The target was the transcription regulator PadR N-terminal domain-containing protein from Deinococcus.

Target sequence: MARVPHTSPHTRAVLAALLAAYPAHRYGYDLSKQTELKSGTLYPILQRLHEQGYLVAEWEASPHAGKPPRHIYRLTEDGLRLAREQRGENQRLRLKGALA

Starting nanobody binder, numbered sequentially: QVQLVETGGGLVQPGGSLRLSCTASGFINLLLLDNWVRQAPGKGLEWLSGIPRNGGSTYYADSVKGRFTISRDNAKNTLYLQMNSLQPDDTAVYFCAKWLAIGSDDSDLRDYFVYWGQGTQVTVSS

The predicted pose of the binder on its target:
């Protein structure tokens, strides 16, 4: 019944990584490592999810002198719902494939 | 693509002030951090200050906190650095740089920033 928004496999990977950390946030570097997506692919996904209200992006001062602030990400309530729907739909699709 | 042009450098006496400008053209991403970075003669890159495109707090390195002020005029697509109480060790080439917001504590500053200006020379001397 749940209508899955049009999302790419890369977007679903990013949502899964953020869901796994919820309610904690993730640094962009950690997301890049976890999803194996490079900045050129990952950043547009994060920006689009942010624009659509699915994640919060905040700047956090670095604990190391002379370093720029770090960018952190976590799911909003809407993002959490979307990520859970994506996980559930993936599970259903896997079950269908296993019966073949 | 994004181009960054710095202006406002020059020669100033110790204790003096300068205002640097950085005008950007091309596509501007809302999640970018706009930054000032400098390189003194014979030294590596030093990050000075950053301001997020979407508002929020400004950030400063301890070496310039209280003396330098970063600001932005979104209508003019221009980033500023007001530098007060300049001393001879502030002599450097000053760059504006834009960050894609993906980096770690271990990353080199060059890995943090995708877009760089050409730099503007600031010389503080008697």
């Amino acid at each position: 019944m749940a209508r899955v928004p049009h999302t790419s496999p890369h977007t679903r990977a990013v949502l899964a990584a953020l869901l796994a950390a919820y309610p904690a946030h993730r640094y962009g570097y950690d997301l890049s490592k976890q999803t194996e997506l490079k900045s050129g692919t990952l950043y547009p996904i994060l920006q689009r999810l942010h624009e659509q209200g699915y994640l919060v992006a905040e700047w956090e001062a670095s604990p190391h002198a002379g370093k720029p602030p770090r960018h952190i990400y976590r799911l909003t309530e809407d993002g959490l719902r979307l990520a859970r729907e994506q996980r559930g739909e993936n599970q259903r699709l896997r079950l269908k494939g296993a019966l073949a | 693509q994004v181009q960054l042009v710095e202006t406002g450098g020059g020669l100033v006496q110790p204790g003096g002030s300068l205002r640097l400008s950085c005008t950007a053209s091309g596509f501007i991403n809302l999640l970018l951090l706009d930054n000032w970075v400098r390189q003194a003669p014979g030294k590596g890159l030093e990050w000075l200050s950053g301001i997020p495109r979407n508002g929020g707090s400004t950030y400063y390195a301890d070496s310039v906190k209280g003396r330098f002020t970063i600001s932005r005029d979104n209508a003019k697509n221009t980033l500023y650095l007001q530098m007060n109480s300049l001393q001879p060790d502030d002599t450097a080439v000053y760059f504006c740089a834009k960050w894609l917001a993906i980096g770690s504590d271990d990353s080199d500053l060059r890995d943090y920033f995708v877009y760089w200006g050409q730099g503007t020379q600031v010389t503080v001397s008697s």

All structures and binding outcomes here were computed, and none was measured in an experiment.

## Mutant 1: Pro52→Met + Asp105→Pro

The starting binder served as the baseline. Its CDR2 residue Pro52 rested on target Trp59, while Asp105 in CDR3 formed a salt bridge with target Arg70 and hydrogen bonds with His64 and Lys67.

With both mutations, the binder ranked below the baseline in predicted binding. No reliable pose emerged. Proline removes the charge and restricts the backbone, which may have disturbed CDR3, but Met52 could also have been responsible.

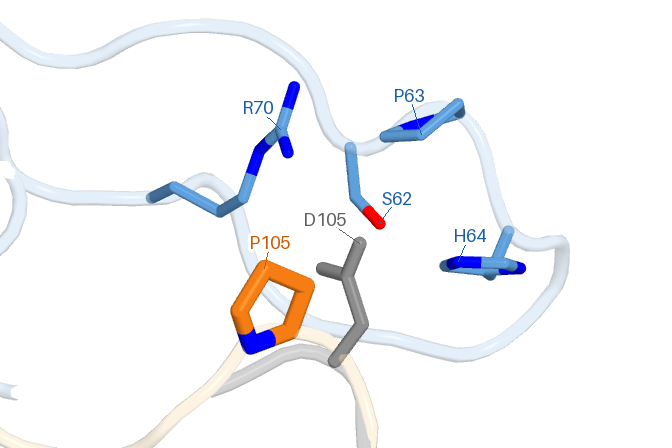
Asp105→Pro near target His64 and Arg70, with the old side chain gray, the new one orange and target residues blue. The close-ups each come from a single predicted structure, whose polar contacts are dashed; the text follows the consensus of the predictions, so the two can differ.

## Mutant 2: Asn29→Val + Tyr59→Leu

Binder Asn29, in CDR1, hydrogen-bonded to target Tyr43 and Gln47. Binder Tyr59, in CDR2, lay against target Trp59, Ala61 and Pro69 and bonded to the Trp59 backbone.

The change hurt predicted binding badly, and the binder could not be placed with confidence. Neither new side chain can form hydrogen bonds, a possible cost at either site.

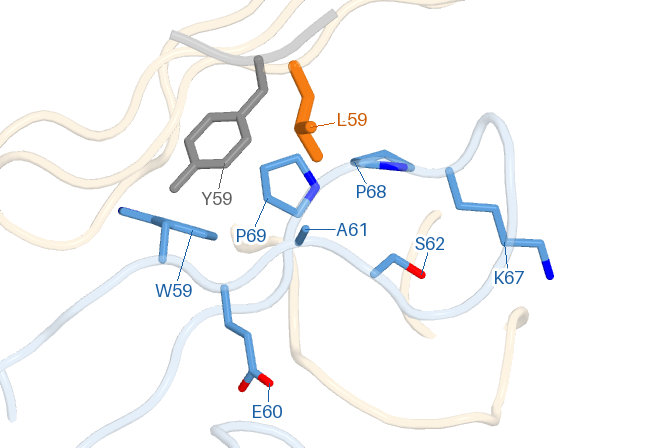
Tyr59→Leu beside target Trp59, Ala61 and Pro69.

## Mutant 3: Leu100→Trp + Ala101→Pro + Phe113→Ser

In the binder's CDR3, Leu100 touched target Tyr43, Ala101 touched Trp59 and His71, and Phe113 grazed Pro68.

The computed binding call was about unchanged, and the baseline stayed. Trp100 still met target Tyr43, Pro101 added Arg70, and Ser113 made no lasting contact. Binder Ile102 gained a backbone hydrogen bond with target Tyr29, perhaps offsetting packing lost elsewhere.

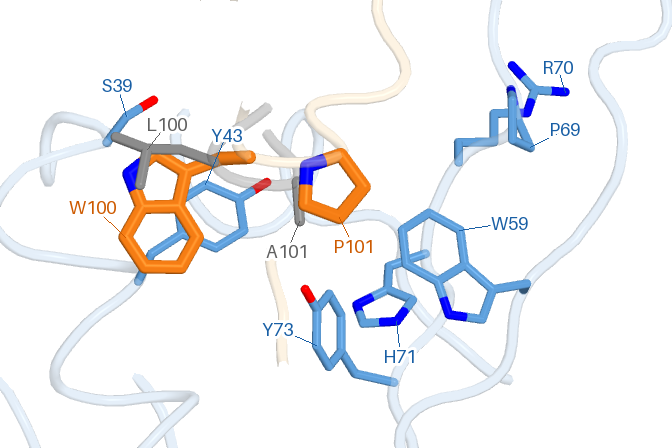
Leu100→Trp + Ala101→Pro among target Tyr43, Trp59, Arg70 and His71.

## Mutant 4: Leu33→Ile + Ser107→Asp

Binder Leu33, in CDR1, sat against target Trp59 and Pro69, and the backbone of CDR3 Ser107 hydrogen-bonded to target Lys67.

Recognition of the target was predicted to deteriorate sharply with these mutations. Without a trustworthy pose, contacts could not explain why. An acid near a lysine might look attractive, but the original bond used the binder's backbone and implied no need for charge.

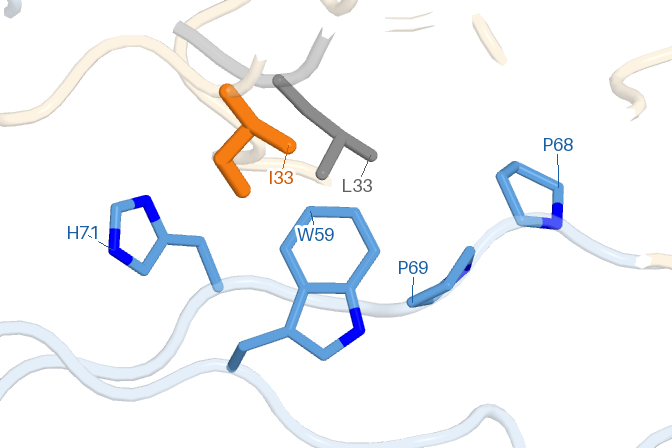
Leu33→Ile beside target Trp59 and Pro69.

## Mutant 5: Leu100→Val + Phe113→Gln

This pair revisited binder Leu100, which leaned on target Tyr43, and Phe113, at the edge of target Pro68.

The predicted verdict was a severely impaired binder, with no dependable pose. Valine is shorter than leucine and branches at the beta carbon, next to the backbone, so it may have fitted the loop poorly. Its effect was not separated from that of Gln113.

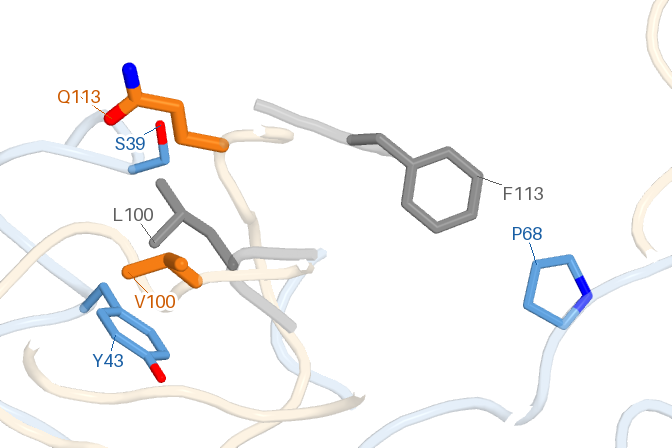
Leu100→Val + Phe113→Gln laid onto the baseline pose, near target Tyr43 and Pro68.

## Mutant 6: Asn29→Phe + Leu32→Ser + Trp99→Met

Binder Asn29 hydrogen-bonded to target Tyr43 and Gln47, and binder Leu32 bonded to Tyr43 through its backbone. CDR3 Trp99 covered target Trp59, Pro68 and Pro69.

With these mutations, the binder ranked far higher in predicted binding and became the baseline. Phe29 packed against target Tyr43, Ser32 made only glancing contact, and Met99 kept Trp59 and Pro68. The backbones of binder Leu30 and Ala101 gained hydrogen bonds to target Tyr43 and Tyr73, respectively. Aromatic packing and a flexible methionine may have let the loops settle better, though no single mutation could be credited.

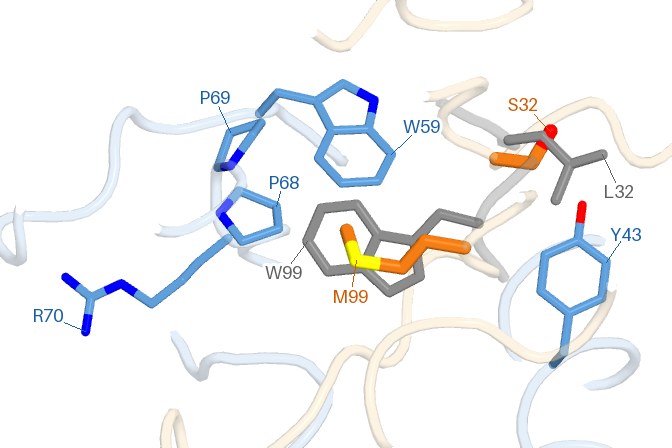
Leu32→Ser + Trp99→Met near target Tyr43, Trp59 and Pro68.

## Mutant 7: Ala101→Gly + Asp105→Glu

Binder Ala101 touched target Trp59 and His71 and bonded to Tyr73. In this baseline, binder Asp105 lay against target Tyr29.

The change helped predicted binding and was carried forward. Gly101 only brushed the target, while Glu105 kept Tyr29 and formed a salt bridge with Arg70. The backbone of binder Leu100 gained a hydrogen bond to target His71. Glutamate's reach, glycine's flexibility or both may have contributed.

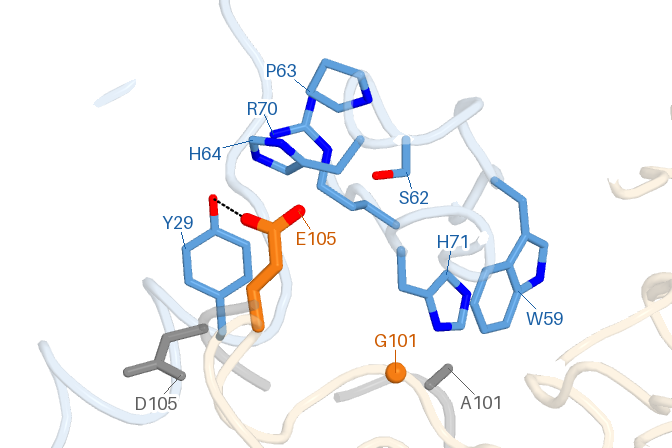
Ala101→Gly + Asp105→Glu among target Tyr29, Trp59, Arg70 and His71.

## Mutant 8: Phe29→Ile + Met99→Ile

Binder Phe29 rested on target Tyr43, and Met99 on target Trp59 and Pro68.

Modelled recognition deteriorated greatly, so the baseline stayed. Ile29 still touched Tyr43, but Ile99 lost Pro68, and binder Leu30 lost its backbone bonds to target Tyr43 and Gln47. New hydrogen bonds from CDR3 evidently did not compensate. Both sites stayed hydrophobic, which suggested that shape mattered.

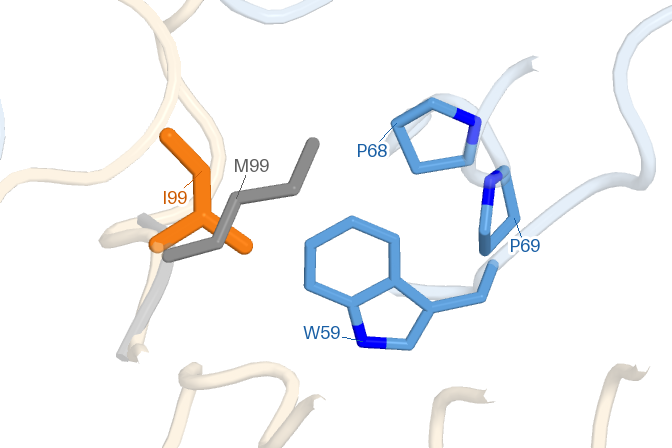
Met99→Ile beside target Trp59, Pro68 and Pro69.

## Mutant 9: Leu30→Pro + Ile102→Phe

Binder Leu30 touched target Gln47 and Glu51, with backbone bonds to Tyr43 and Gln47. CDR3 Ile102 sat among target Gly28, Ser39, Leu42 and Tyr43.

The computed binding call was an improvement, making this mutant the baseline. Pro30 kept only the Gln47 packing, while Phe102 held isoleucine's contacts and added target Leu46 and Tyr73. Binder Glu105 gained a hydrogen bond to target Ser62. The larger ring probably filled this mostly hydrophobic pocket more fully, and proline may have steadied CDR1.

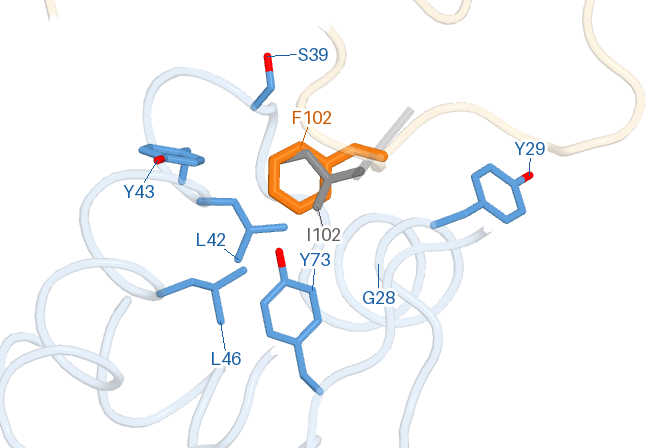
Ile102→Phe among target Leu42, Tyr43, Leu46 and Tyr73.

## Mutant 10: Phe102→Asn + Gly103→Ile

Binder Phe102 occupied that pocket, and its neighbor Gly103 skimmed target Tyr29.

The predicted verdict was an impaired binder. Asn102 only grazed target Gly28 and Tyr29, and Ile103 made faint contact with Tyr29 and Ser39. A small polar amide was probably a poor substitute for a ring among leucines and tyrosines.

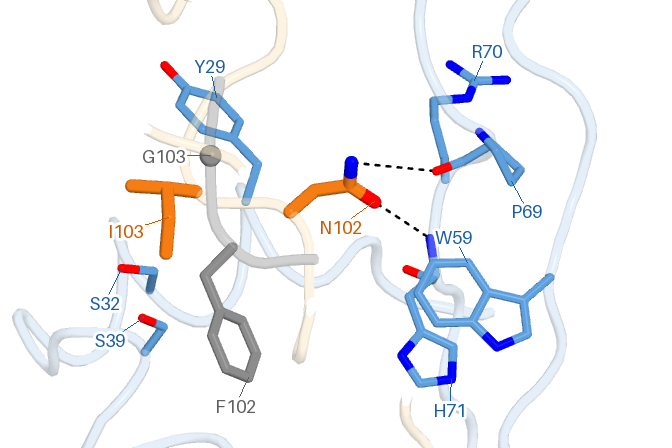
Phe102→Asn + Gly103→Ile near target Tyr29 and Ser39.

## Mutant 11: Pro30→Leu + Ser104→Ile

Binder Pro30 contacted target Gln47, and CDR3 Ser104 contacted target Tyr29.

With this pair, the binder ranked far below the baseline in predicted binding. Leu30 touched the target only lightly, Ile104 had no stable partner, and binder Glu105 lost its bonds to target Ser62 and Lys67. Earlier baselines had accommodated Leu30, so the bulkier Ile104 may have displaced CDR3, although it was not tested alone.

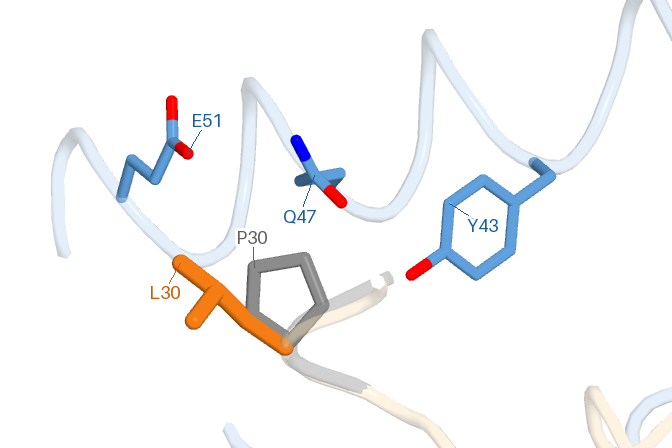
Pro30→Leu near target Tyr43, Gln47 and Glu51.

## Mutant 12: Pro52→Leu + Phe102→Asn

Binder Pro52 lay on target Trp59, while Phe102 reached into the pocket as far as target Leu46 and Tyr73.

Recognition was predicted to deteriorate markedly. Leu52 kept Trp59, but Asn102 again left the pocket, and binder Leu31 lost its backbone bonds to target Tyr43 and His71 while gaining one to Trp59. Both Asn102 mutants thus pointed to the vacated pocket as a likely cost.

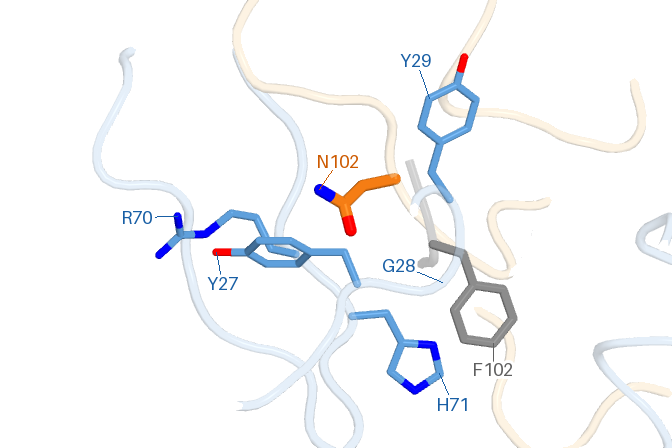
Phe102→Asn near target Gly28 and Tyr29, with the baseline binder laid onto the new pose.

## Mutant 13: Phe102→Leu + Gly103→Ala + Glu105→Asp

Binder Phe102 filled the pocket, Gly103 bordered target Tyr29, and Glu105 engaged target Ser62, Lys67 and Arg70.

The change was roughly neutral for predicted binding and was not kept. Leu102 stayed in the pocket without reaching Leu46 or Tyr73, and Ala103 still skimmed Tyr29. Asp105 lost Ser62 but retained the Lys67 bond and the Arg70 salt bridge. Preserving hydrophobicity and charge apparently sufficed here.

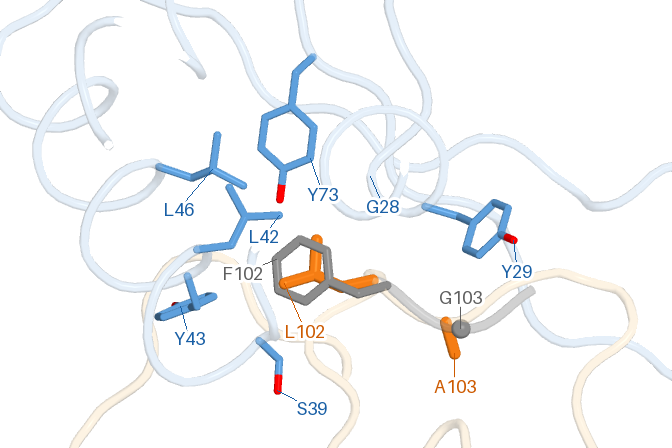
Phe102→Leu + Gly103→Ala among target Tyr29, Leu42, Tyr43 and Leu46.

## Mutant 14: Asn54→Asp + Leu100→Ile + Phe102→Met

Binder Asn54, in CDR2, grazed target His50. Binder Leu100 touched target Tyr43 and bonded to His71, and Phe102 sat in the pocket.

The computed call was weakened binding. Asp54 made no steady contact, and Met102 kept the pocket contacts except Tyr73. Ile100 still met Tyr43, but both it and binder Leu31 lost their backbone bonds to His71. As with Val100, beta branching was a plausible but unisolated cause.

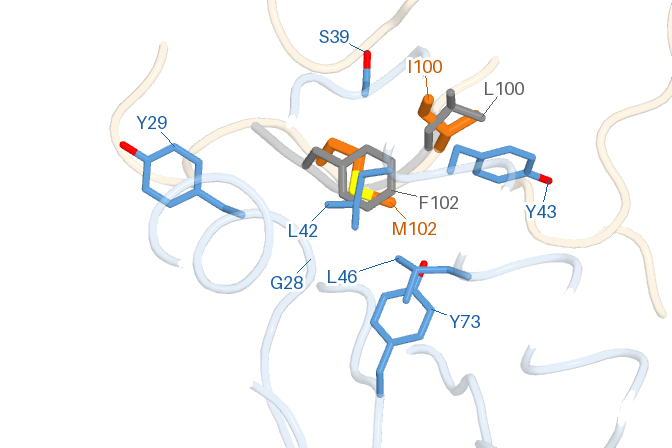
Leu100→Ile + Phe102→Met near target Tyr43, Leu46 and Tyr73.

## Mutant 15: Phe29→Trp + Met99→Ile + Leu100→Ile

Binder Phe29 and Leu100 both leaned on target Tyr43, Leu100 also bonded to His71, and Met99 spanned Trp59 and Pro68.

The predicted verdict was a greatly impaired binder. Trp29 added target Pro44 and Gln47, but Ile99 lost Pro68 and Ile100 lost the His71 bond. These losses echoed mutants 8 and 14, suggesting that isoleucine suited this part of CDR3 poorly.

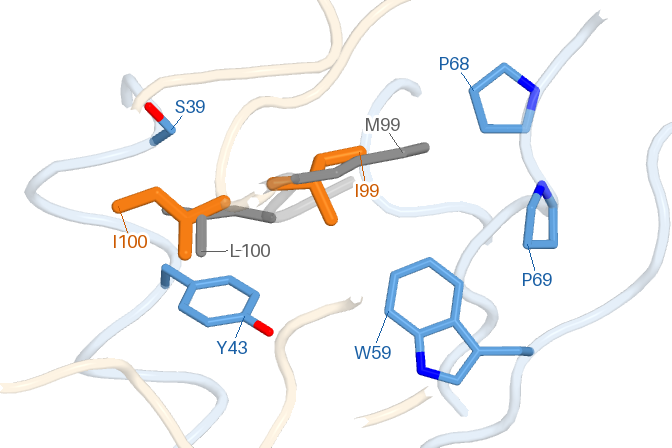
Met99→Ile + Leu100→Ile near target Tyr43, Trp59 and Pro68.

## Mutant 16: Leu31→Asp + Leu33→Val

In CDR1, binder Leu31 nestled against target Tyr43, Gln47, His50 and Ala57, with backbone bonds to Tyr43 and His71. Binder Leu33 touched target Trp59 and Pro69.

With these mutations, predicted binding ranked far below the baseline. Val33 kept its partners, while Asp31 traded its packing for side-chain hydrogen bonds to target Trp59 and His71, and CDR3 lost bonds elsewhere. The new bonds probably could not repay the lost packing and the cost of stripping water from a charge.

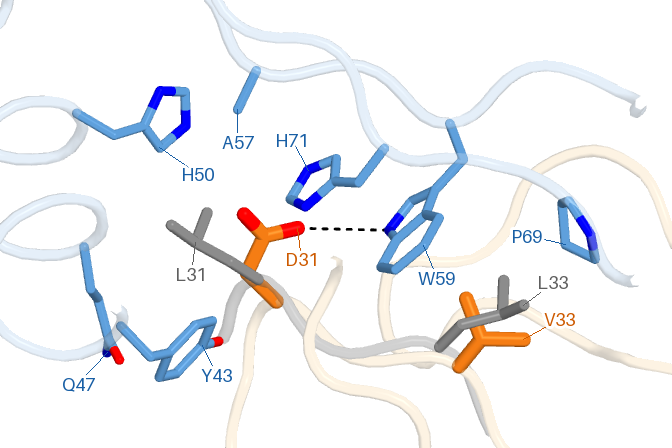
Leu31→Asp + Leu33→Val among target Tyr43, His50, Trp59 and His71.

## What the predictions favored

Mutant 9 was the best design, with a confidently modelled interface and predicted binding far better than the start. It carried Asn29→Phe + Leu30→Pro + Leu32→Ser + Trp99→Met + Ala101→Gly + Ile102→Phe + Asp105→Glu.

Final sequence: QVQLVETGGGLVQPGGSLRLSCTASGFIFPLSLDNWVRQAPGKGLEWLSGIPRNGGSTYYADSVKGRFTISRDNAKNTLYLQMNSLQPDDTAVYFCAKMLGFGSEDSDLRDYFVYWGQGTQVTVSS

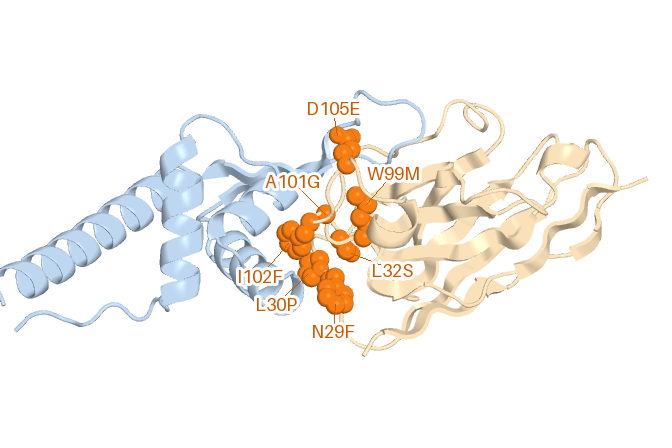
The final complex, with the target pale blue, the binder pale orange and the mutated side chains as orange spheres.

The predictions favored hydrophobic coverage of two target surfaces. Around target Tyr43 and Gln47, this came from binder Phe29, Pro30, Leu31 and Leu100, with phenylalanine or leucine at 102 in the adjoining pocket. Around target Trp59, Pro68 and Pro69, it came from binder Leu33, framework Trp47, Pro52, Tyr59, Met99, Leu109 and Tyr112. Either acidic residue at binder position 105 could pair with target Arg70.

The predictions disfavored mutants with aspartate at binder position 31, asparagine at 102, beta-branched residues at 33, 99 or 100, isoleucine at 104 or proline at 105. Because mutations always came in groups, these preferences remained inferences. Overall, they favored nonpolar side chains shaped to fill the target's surface while preserving the binder's backbone hydrogen bonds to target Tyr43 and His71.